# Substitutions in a minibinder against a DUF721 domain-containing protein

The binder covers a largely helical surface of a DUF721 domain-containing protein from Ilumatobacteraceae. Aliphatic and aromatic side chains make up much of this surface, with polar and charged groups among them and in the adjoining loops. The binder is a helical miniprotein of 84 residues. All structures and outcomes here are model-based predictions, and none has been tested by experiment.

Target sequence: MTSQDRDPVSISESVNSVVNALFGPGGASVGGVFGQWEEVVGDQVAAHVRPIRLDGTHLVVEVDDPAWATQVEFLSSTIISRVSEVVGATIDRIEITVGRPT

Starting binder sequence: SNPMLEEAKRMKEEVENGGSLEEAKKVIDRAVDAQVEMARRRGGVDEDAVRRMRRLRESLKNSNTKEAFIKALSLLIFGLFLLQ

Modelled complex:
């Protein structure tokens, strides 16, 4: 019943729980890639290159046509770096599918 | 901010709003030439990046419709945005 020490682990756990719910790999990280996609690729591009699935660190994007696919392939490592910088999420591979925008 | 990126965005908007396709082509072609020239003067230029820049410039020059030009310009903007 002493005010001696709230457990430091308890405080750290509370902060980490909030951070993980907002920014963790299963929650905010997934929402962050999809929610911040325009910031990652730019507002001029987001309509033509769209994230459709994130399986762990494997990001699947859909593009309008083969020319967009070629550009994403060329820029893949840069996109991965920018996702880390902007979103804080780790991507190790981008898979590209060609599809029509709806 | 990258001046070429901003100029490319402006030219895209101009063409989308009915501006002259041929004038936009001239502006972008001169901007690409200037960027390549500056990059070569600095040295250490990635030859794959130079070849890709040349292909995009040819696509812009050879576009015969507003849609083809805007697409080629959007691909250029993507590269400029990510590599700035």
């Amino acid at each position: 019943m002493t005010s001696q020490d709230r457990d430091p682990v308890s405080i750290s756990e509370s902060v980490n729980s909030v951070v993980n719910a907002l920014f963790g790999p299963g929650g905010a990280s997934v929402g962050g890639v999809f929610g911040q996609w325009e910031e990652v690729v730019g507002d001029q591009v987001a309509a033509h290159v769209r994230p459709i699935r994130l399986d762990g660190t494997h990001l699947v994007v859909e593009v309008d046509d083969p020319a967009w696919a070629t550009q994403v392939e060329f820029l893949s490592s840069t996109i991965i770096s920018r996702v880390s910088e902007v979103v804080g999420a780790t991507i190790d591979r981008i898979e590209i599918t060609v599809g029509r925008p709806t | 901010s990258n001046p070429m990126l901003e100029e490319a965005k402006r030219m895209k908007e101009e063409v989308e709003n009915g501006g002259s396709l041929e004038e936009a082509k001239k502006v972008i072609d001169r901007a690409v030439d200037a960027q390549v020239e500056m990059a070569r003067r600095r040295g250490g230029v990635d030859e794959d990046a130079v070849r890709r820049m040349r292909r995009l410039r040819e696509s812009l020059k050879n576009s015969n419709t507003k849609e083809a030009f805007i697409k080629a310009l959007s691909l250029l903007i993507f590269g400029l945005f990510l590599l700035q």

At the outset, the binder's fourth helix supplies most of the contacts, lying across the target's Val41, Trp68, Gln71, Leu75 and Ile79. The first helix reaches the target's Gln44, and the third touches its Phe74. Each step alters the working design, meaning the best design so far, and is judged against it. All substitutions are in the binder.

## Step 1: F78L

F78L is predicted to diminish binding greatly. The binder's Phe78, in the fourth helix, sits at the center of the interface, against the target's Val41, Val45, Trp68, Gln71, Val72, Leu75 and Ile79. With leucine there, the model finds no reliable placement for the binder, so the new contacts cannot be described. Leucine is hydrophobic but smaller, and probably cannot fill a site that accommodates a whole aromatic ring. The starting sequence remains the working design.

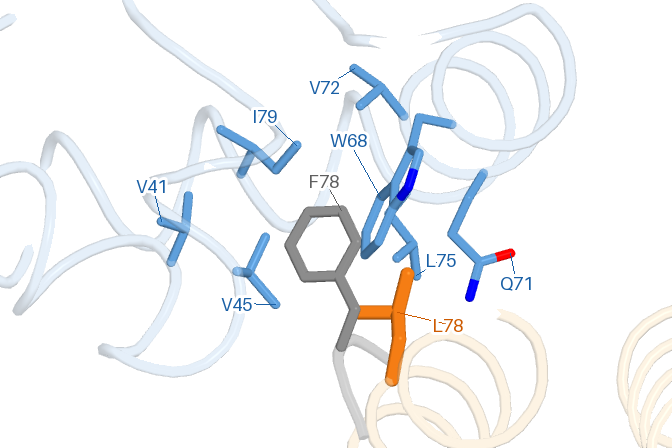
F78L overlaid on the earlier pose near target Val41, Trp68, Leu75 and Ile79, with the old side chain in gray, the new one in orange and target residues in blue. Here and below, any dashes link polar atoms that lie close in one sampled model; the text follows the consensus of the predictions, so the two can differ.

## Step 2: F81L

F81L brings a large predicted loss. The binder's Phe81 lies one helical turn beyond Phe78 and rests on the target's Val41, Gly42 and Arg82. The leucine variant has no dependable bound arrangement. A flat ring can lie over the backbone that a glycine leaves exposed and alongside an arginine, which a short, branched side chain may do less well. Phe81 stays.

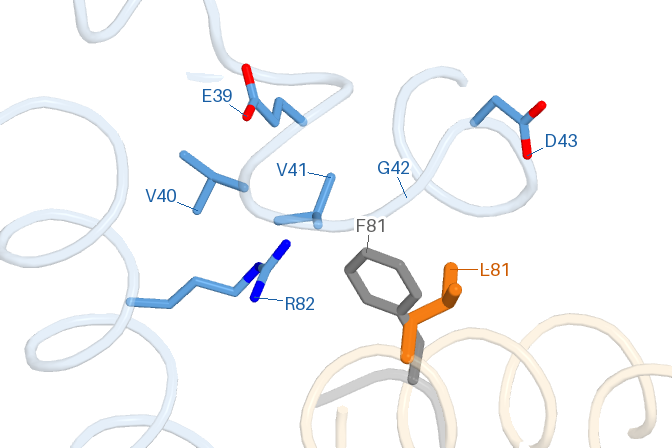
F81L overlaid on the earlier pose, beside target Val41, Gly42 and Arg82.

## Step 3: F81M

With F81M, predicted binding falls sharply. Methionine is longer and more flexible than leucine, and might in principle follow the surface formed by the target's Val41, Gly42 and Arg82. Yet the model cannot place this variant with confidence either. Reach and hydrophobicity appear insufficient without the broad face of a ring, and the working design is unchanged.

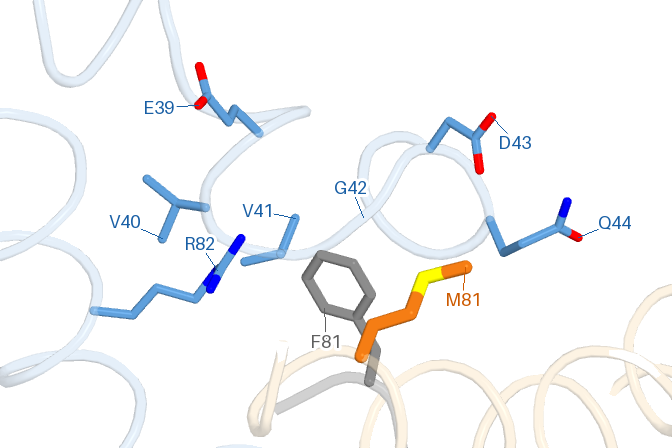
F81M overlaid on the earlier pose, with target Val41, Gly42 and Arg82 among the residues drawn.

## Step 4: M53Q

M53Q is predicted to boost binding greatly. Met53, in the binder's third helix, has no persistent contact with the target, whereas Gln53 lies against the target's Phe74. The binder's second helix also joins the interface: Gln35 hydrogen-bonds to the target's Gln71, and both Gln35 and Ala39 meet Phe74. Meanwhile, the binder's Arg52 leaves Phe74, and its Lys9 and Ile77 lose their contacts with the target's Gln44.

Changes this widespread suggest that the binder settles differently on the target, so the benefit may extend well beyond the glutamine's own contact. M53Q is carried into the working design.

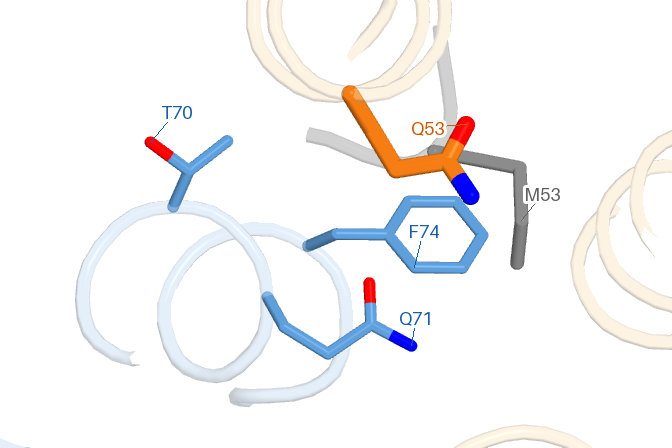
M53Q near target Thr70, Gln71 and Phe74, with the old binder overlaid on the new pose.

## Step 5: Q35F

Q35F gives a predicted gain. In the binder's second helix, Phe35 gives up the glutamine's hydrogen bond to the target's Gln71, keeps the contact with Phe74 and extends to the target's Leu75. Elsewhere, the binder's Ile77 returns to the target's Gln44. A salt bridge between binder Arg52 and target Glu73 disappears, as does a contact between binder Leu56 and target Thr70.

Covering neighboring aromatic and aliphatic side chains with a ring seems to be worth more than the polar interactions surrendered. The working design now carries Q35F/M53Q, and in it the binder's Gln53 hydrogen-bonds to the target's Gln71.

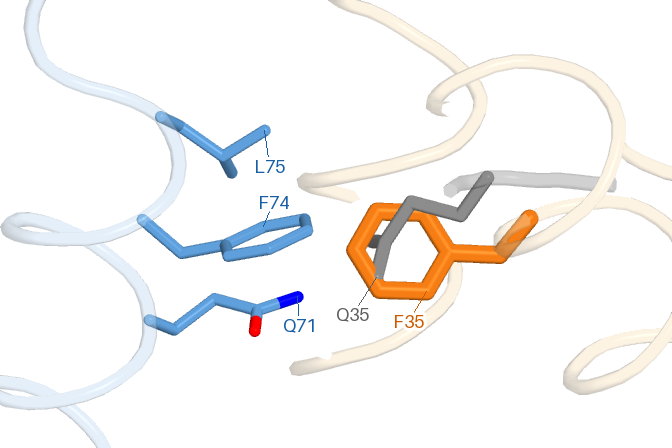
Q35F beside target Gln71, Phe74 and Leu75.

## Step 6: F81L

F81L, now made on the Q35F/M53Q background, again produces a large predicted loss. This time the contacts can be examined. Leu81 only grazes the target's Val41 and Gly42 and no longer reaches Arg82, while the binder's Ile77 comes away from the target's Gln44. This supports the inference that leucine covers too little of the patch. The added contacts around the target's Phe74 do not compensate, and Phe81 is retained.

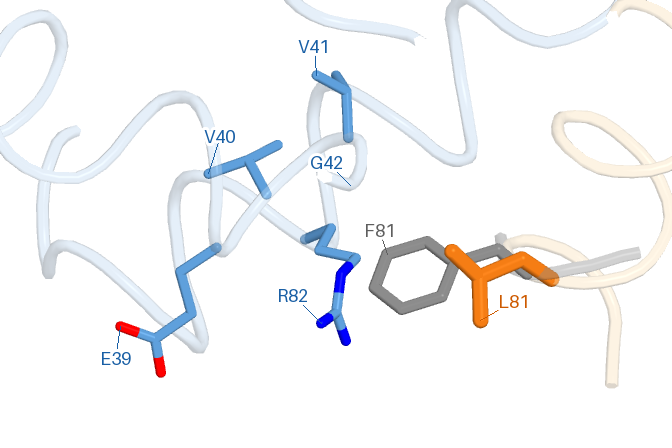
F81L next to target Val41, Gly42 and Arg82.

## Step 7: I77T

I77T is predicted to diminish binding. Ile77, in the binder's fourth helix, leans on the target's loop residue Gln44, but the smaller threonine makes only marginal contact. Although glutamine ends in a polar amide, its methylene groups offer a surface for nonpolar packing. Threonine probably loses that packing, and its hydroxyl gains no hydrogen bond to the target in return. The working design keeps Ile77.

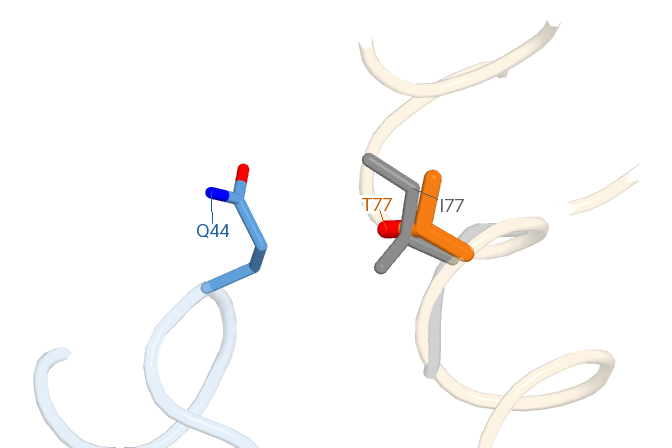
I77T beside target Gln44.

## Step 8: K71Y

A large predicted loss follows K71Y. Lys71, in the binder's fourth helix, forms a salt bridge with Asp65 in a target loop. The tyrosine variant yields no trustworthy model of the complex. Tyrosine removes the positive charge and puts a rigid ring where a flexible chain was, and either change could be responsible. Lys71 is kept.

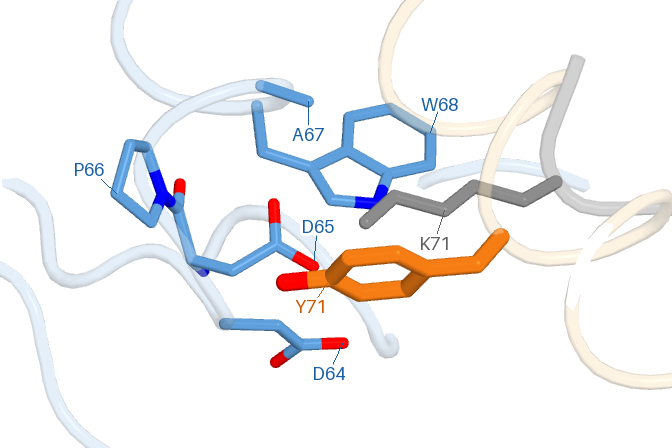
K71Y overlaid on the earlier pose, near target Asp64, Asp65 and Trp68.

## Step 9: F35K

F35K is predicted to diminish binding severely. Where the binder's Phe35 covers the target's Phe74 and Leu75, lysine makes no lasting contact. The surrounding interface also loosens: binder Ala39 leaves target Phe74, binder Gln53 loses its hydrogen bond to target Gln71, and binder Leu56 leaves target Ala67. The binder's Arg52 does move back onto Phe74.

This patch has accommodated both a neutral amide and a ring, so the likely problem is the cost of bringing a charge against its nonpolar side chains. Phe35 remains in the working design.

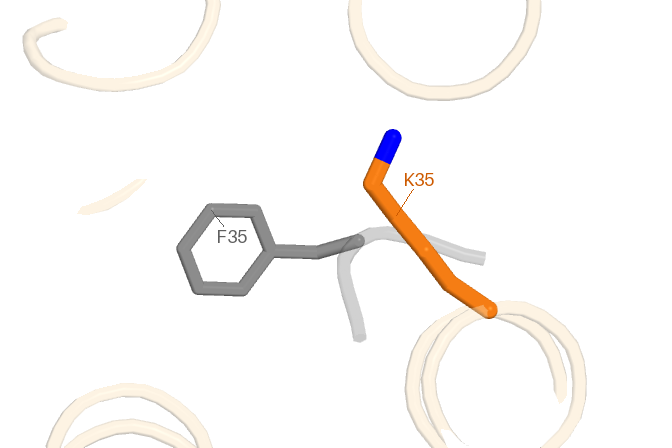
F35K with the old binder overlaid on the new pose and no target residue near enough to be drawn.

## Step 10: L56A

L56A is predicted to boost binding. Leu56, in the binder's third helix, touches the target's Ala67, whereas Ala56 makes no sustained contact, and no new interaction appears elsewhere. The contacts therefore do not explain the gain. A smaller side chain may let the helices sit more comfortably, but that is conjecture. The substitution is adopted, making the working design Q35F/M53Q/L56A.

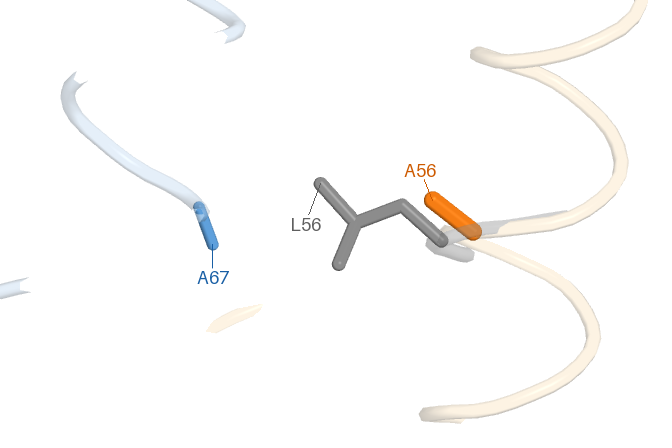
L56A near target Ala67.

## Step 11: A39W

A39W results in a predicted loss. Ala39 sits one turn from Phe35 in the binder's second helix and contacts the target's Phe74. Tryptophan touches the same residue and finds no further partner despite its much greater size. The contacts alone do not account for the loss, though the indole may be awkward to fit where binder residues 35 and 53 already surround the target's ring. Ala39 stays.

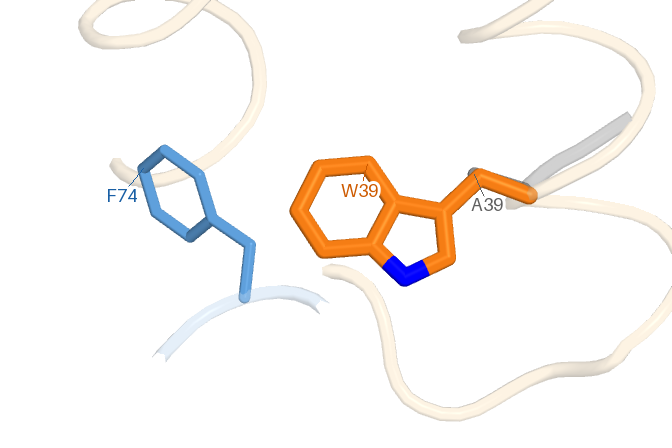
A39W against target Phe74.

## Step 12: L75M

Predicted binding diminishes with L75M. The binder's Leu75, in the fourth helix, nestles against the target's Ala67, Trp68 and Gln71, and a backbone hydrogen bond also links it to Gln71. Methionine preserves all of these interactions, so the partners offer no explanation. Leucine's branched shape may fit more snugly, or the more flexible methionine may cost more to hold in place. The binder keeps its leucine.

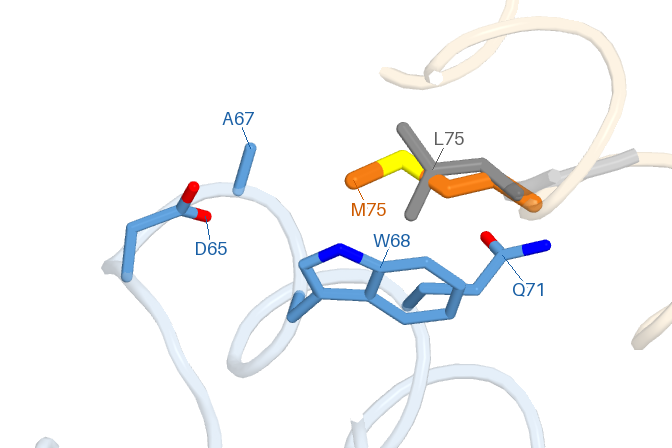
L75M among target Asp65, Ala67, Trp68 and Gln71.

## Step 13: F35K

F35K, made this time with Ala56 present, gives a large predicted loss. The binder's ring is again removed from the target's Phe74 and Leu75, and now the model cannot settle on a bound arrangement. The agreement across two backgrounds strengthens the inference that this patch suits a charged side chain poorly. The working design is unchanged.

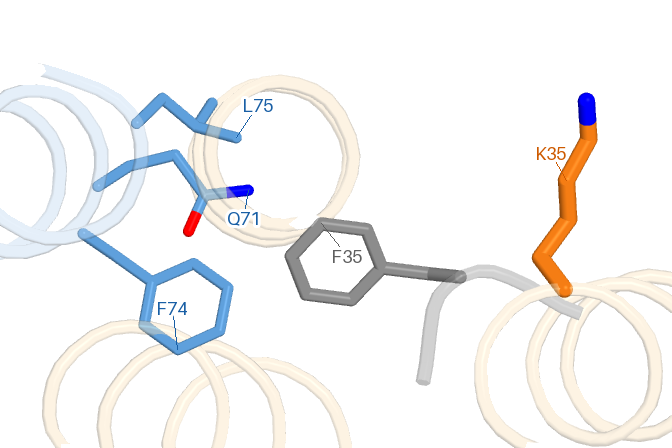
F35K overlaid on the earlier pose, beside target Gln71, Phe74 and Leu75.

## Step 14: F81Y

F81Y leaves predicted binding essentially unchanged. The binder's Tyr81 keeps the ring contacts with the target's Val41, Gly42 and Arg82, and adds hydrogen bonds to Arg82 and to the backbone of the target's Glu39. These bonds may only repay the cost of taking the hydroxyl out of water. Together with the leucine and methionine variants, this points to the aromatic ring as the important feature. With no advantage to tyrosine, the working design retains Phe81.

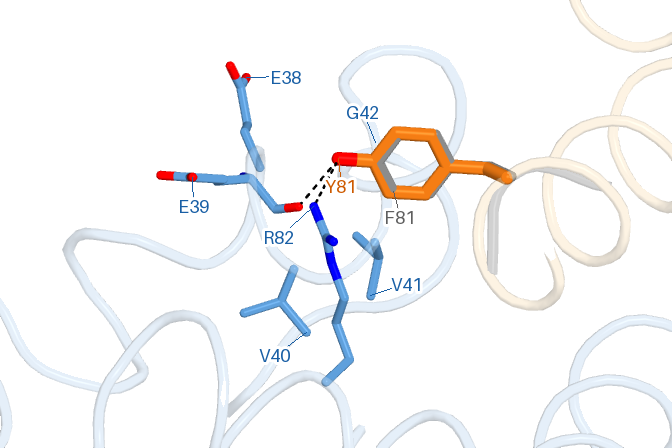
F81Y with target Glu39, Val41, Gly42 and Arg82.

## Step 15: Q53F

Q53F is predicted to diminish binding greatly. In the working design, the binder's Gln53 both lies against the target's Phe74 and hydrogen-bonds to its Gln71. No convincing complex emerges with phenylalanine. The ring cannot replace that hydrogen bond and may crowd the space next to Phe74, even though the same side chain suits binder position 35. Gln53 is retained.

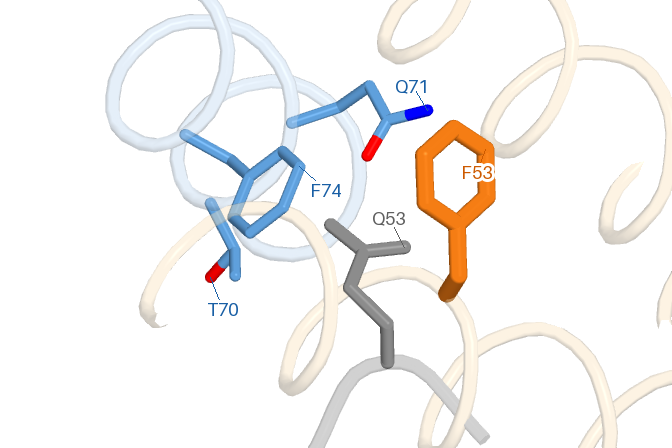
Q53F overlaid on the earlier pose, near target Thr70, Gln71 and Phe74.

## Step 16: L82K

For L82K, the prediction is a large loss. Leu82, near the end of the binder's fourth helix, meets the target's Leu75 and Ile79, which also border binder Phe78. The position of the lysine variant on the target is uncertain. Placing a charge against these aliphatic side chains would probably disrupt the main hydrophobic contact, and Leu82 stays.

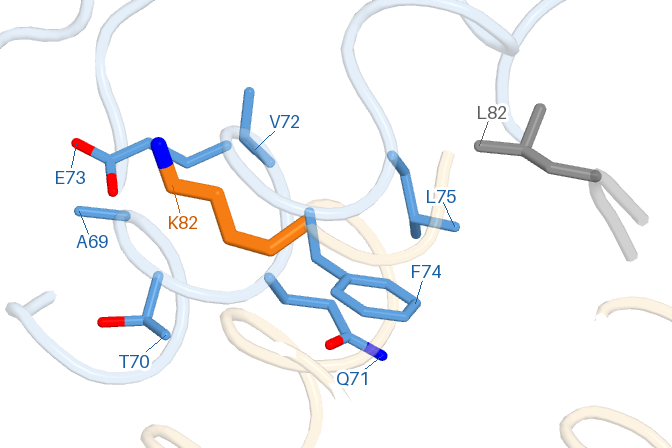
L82K overlaid on the earlier pose, with target Gln71, Val72, Phe74 and Leu75 among the residues drawn.

## Step 17: Q53L

Q53L leads to a large predicted loss. Leucine is much closer to glutamine in size than phenylalanine is, yet this variant also lacks a reliable placement, so bulk alone is an unlikely explanation. Methionine, phenylalanine and leucine all fare much worse than glutamine at binder position 53. The shared difference is the amide, which can pair with the target's Gln71 while the side chain rests on Phe74. That bond is not seen when Gln53 first enters the design, so it may be only part of the reason. Gln53 is kept.

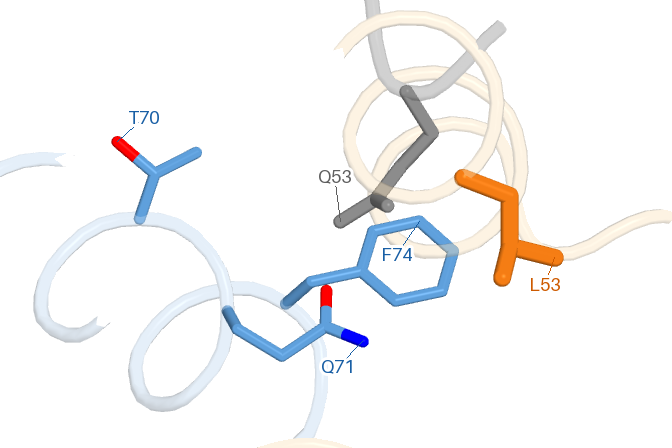
Q53L overlaid on the earlier pose, beside target Thr70, Gln71 and Phe74.

## The final design

The best design overall is Q35F/M53Q/L56A, with a large predicted gain in binding over the start and a confidently modelled interface.

Final binder sequence: SNPMLEEAKRMKEEVENGGSLEEAKKVIDRAVDAFVEMARRRGGVDEDAVRRQRRARESLKNSNTKEAFIKALSLLIFGLFLLQ

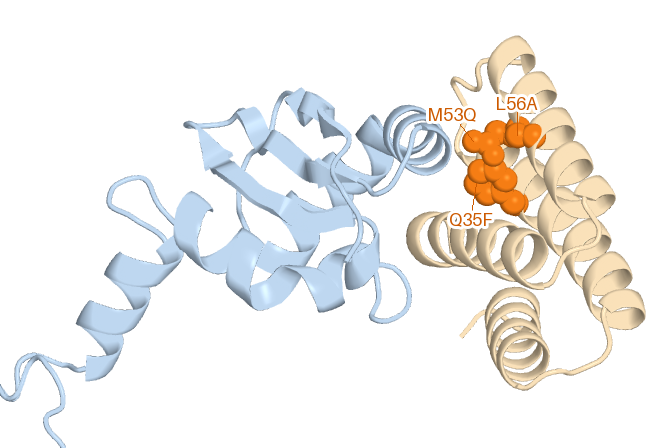
The whole final complex, with the target in pale blue, the binder in pale orange and the side chains that differ from the start as orange spheres.

## What this target wants from a binder

The predictions favor a hydrophobic fourth helix centered on binder Phe78, which fills the site lined by the target's Val41, Trp68, Leu75 and Ile79. Binder position 81 needs an aromatic ring, phenylalanine or tyrosine, over the target's Val41, Gly42 and Arg82. Leucine is preferred at binder positions 75 and 82, isoleucine at 77 against the target's Gln44, and lysine at 71 opposite the target's Asp65.

They also favor a second patch around the target's Phe74, enclosed by the binder's Phe35, Ala39, Ala49, Val50 and Gln53. Here a ring suits position 35, a small side chain suits 39, and glutamine at 53 supplies a polar partner for the target's Gln71. Alanine is preferred to leucine at nearby binder position 56.

The changes to avoid, on these predictions, are trading the rings at binder positions 78 and 81 for aliphatic chains, putting lysine at 35 or 82, replacing Lys71 with tyrosine, enlarging Ala39 to tryptophan and making position 53 nonpolar.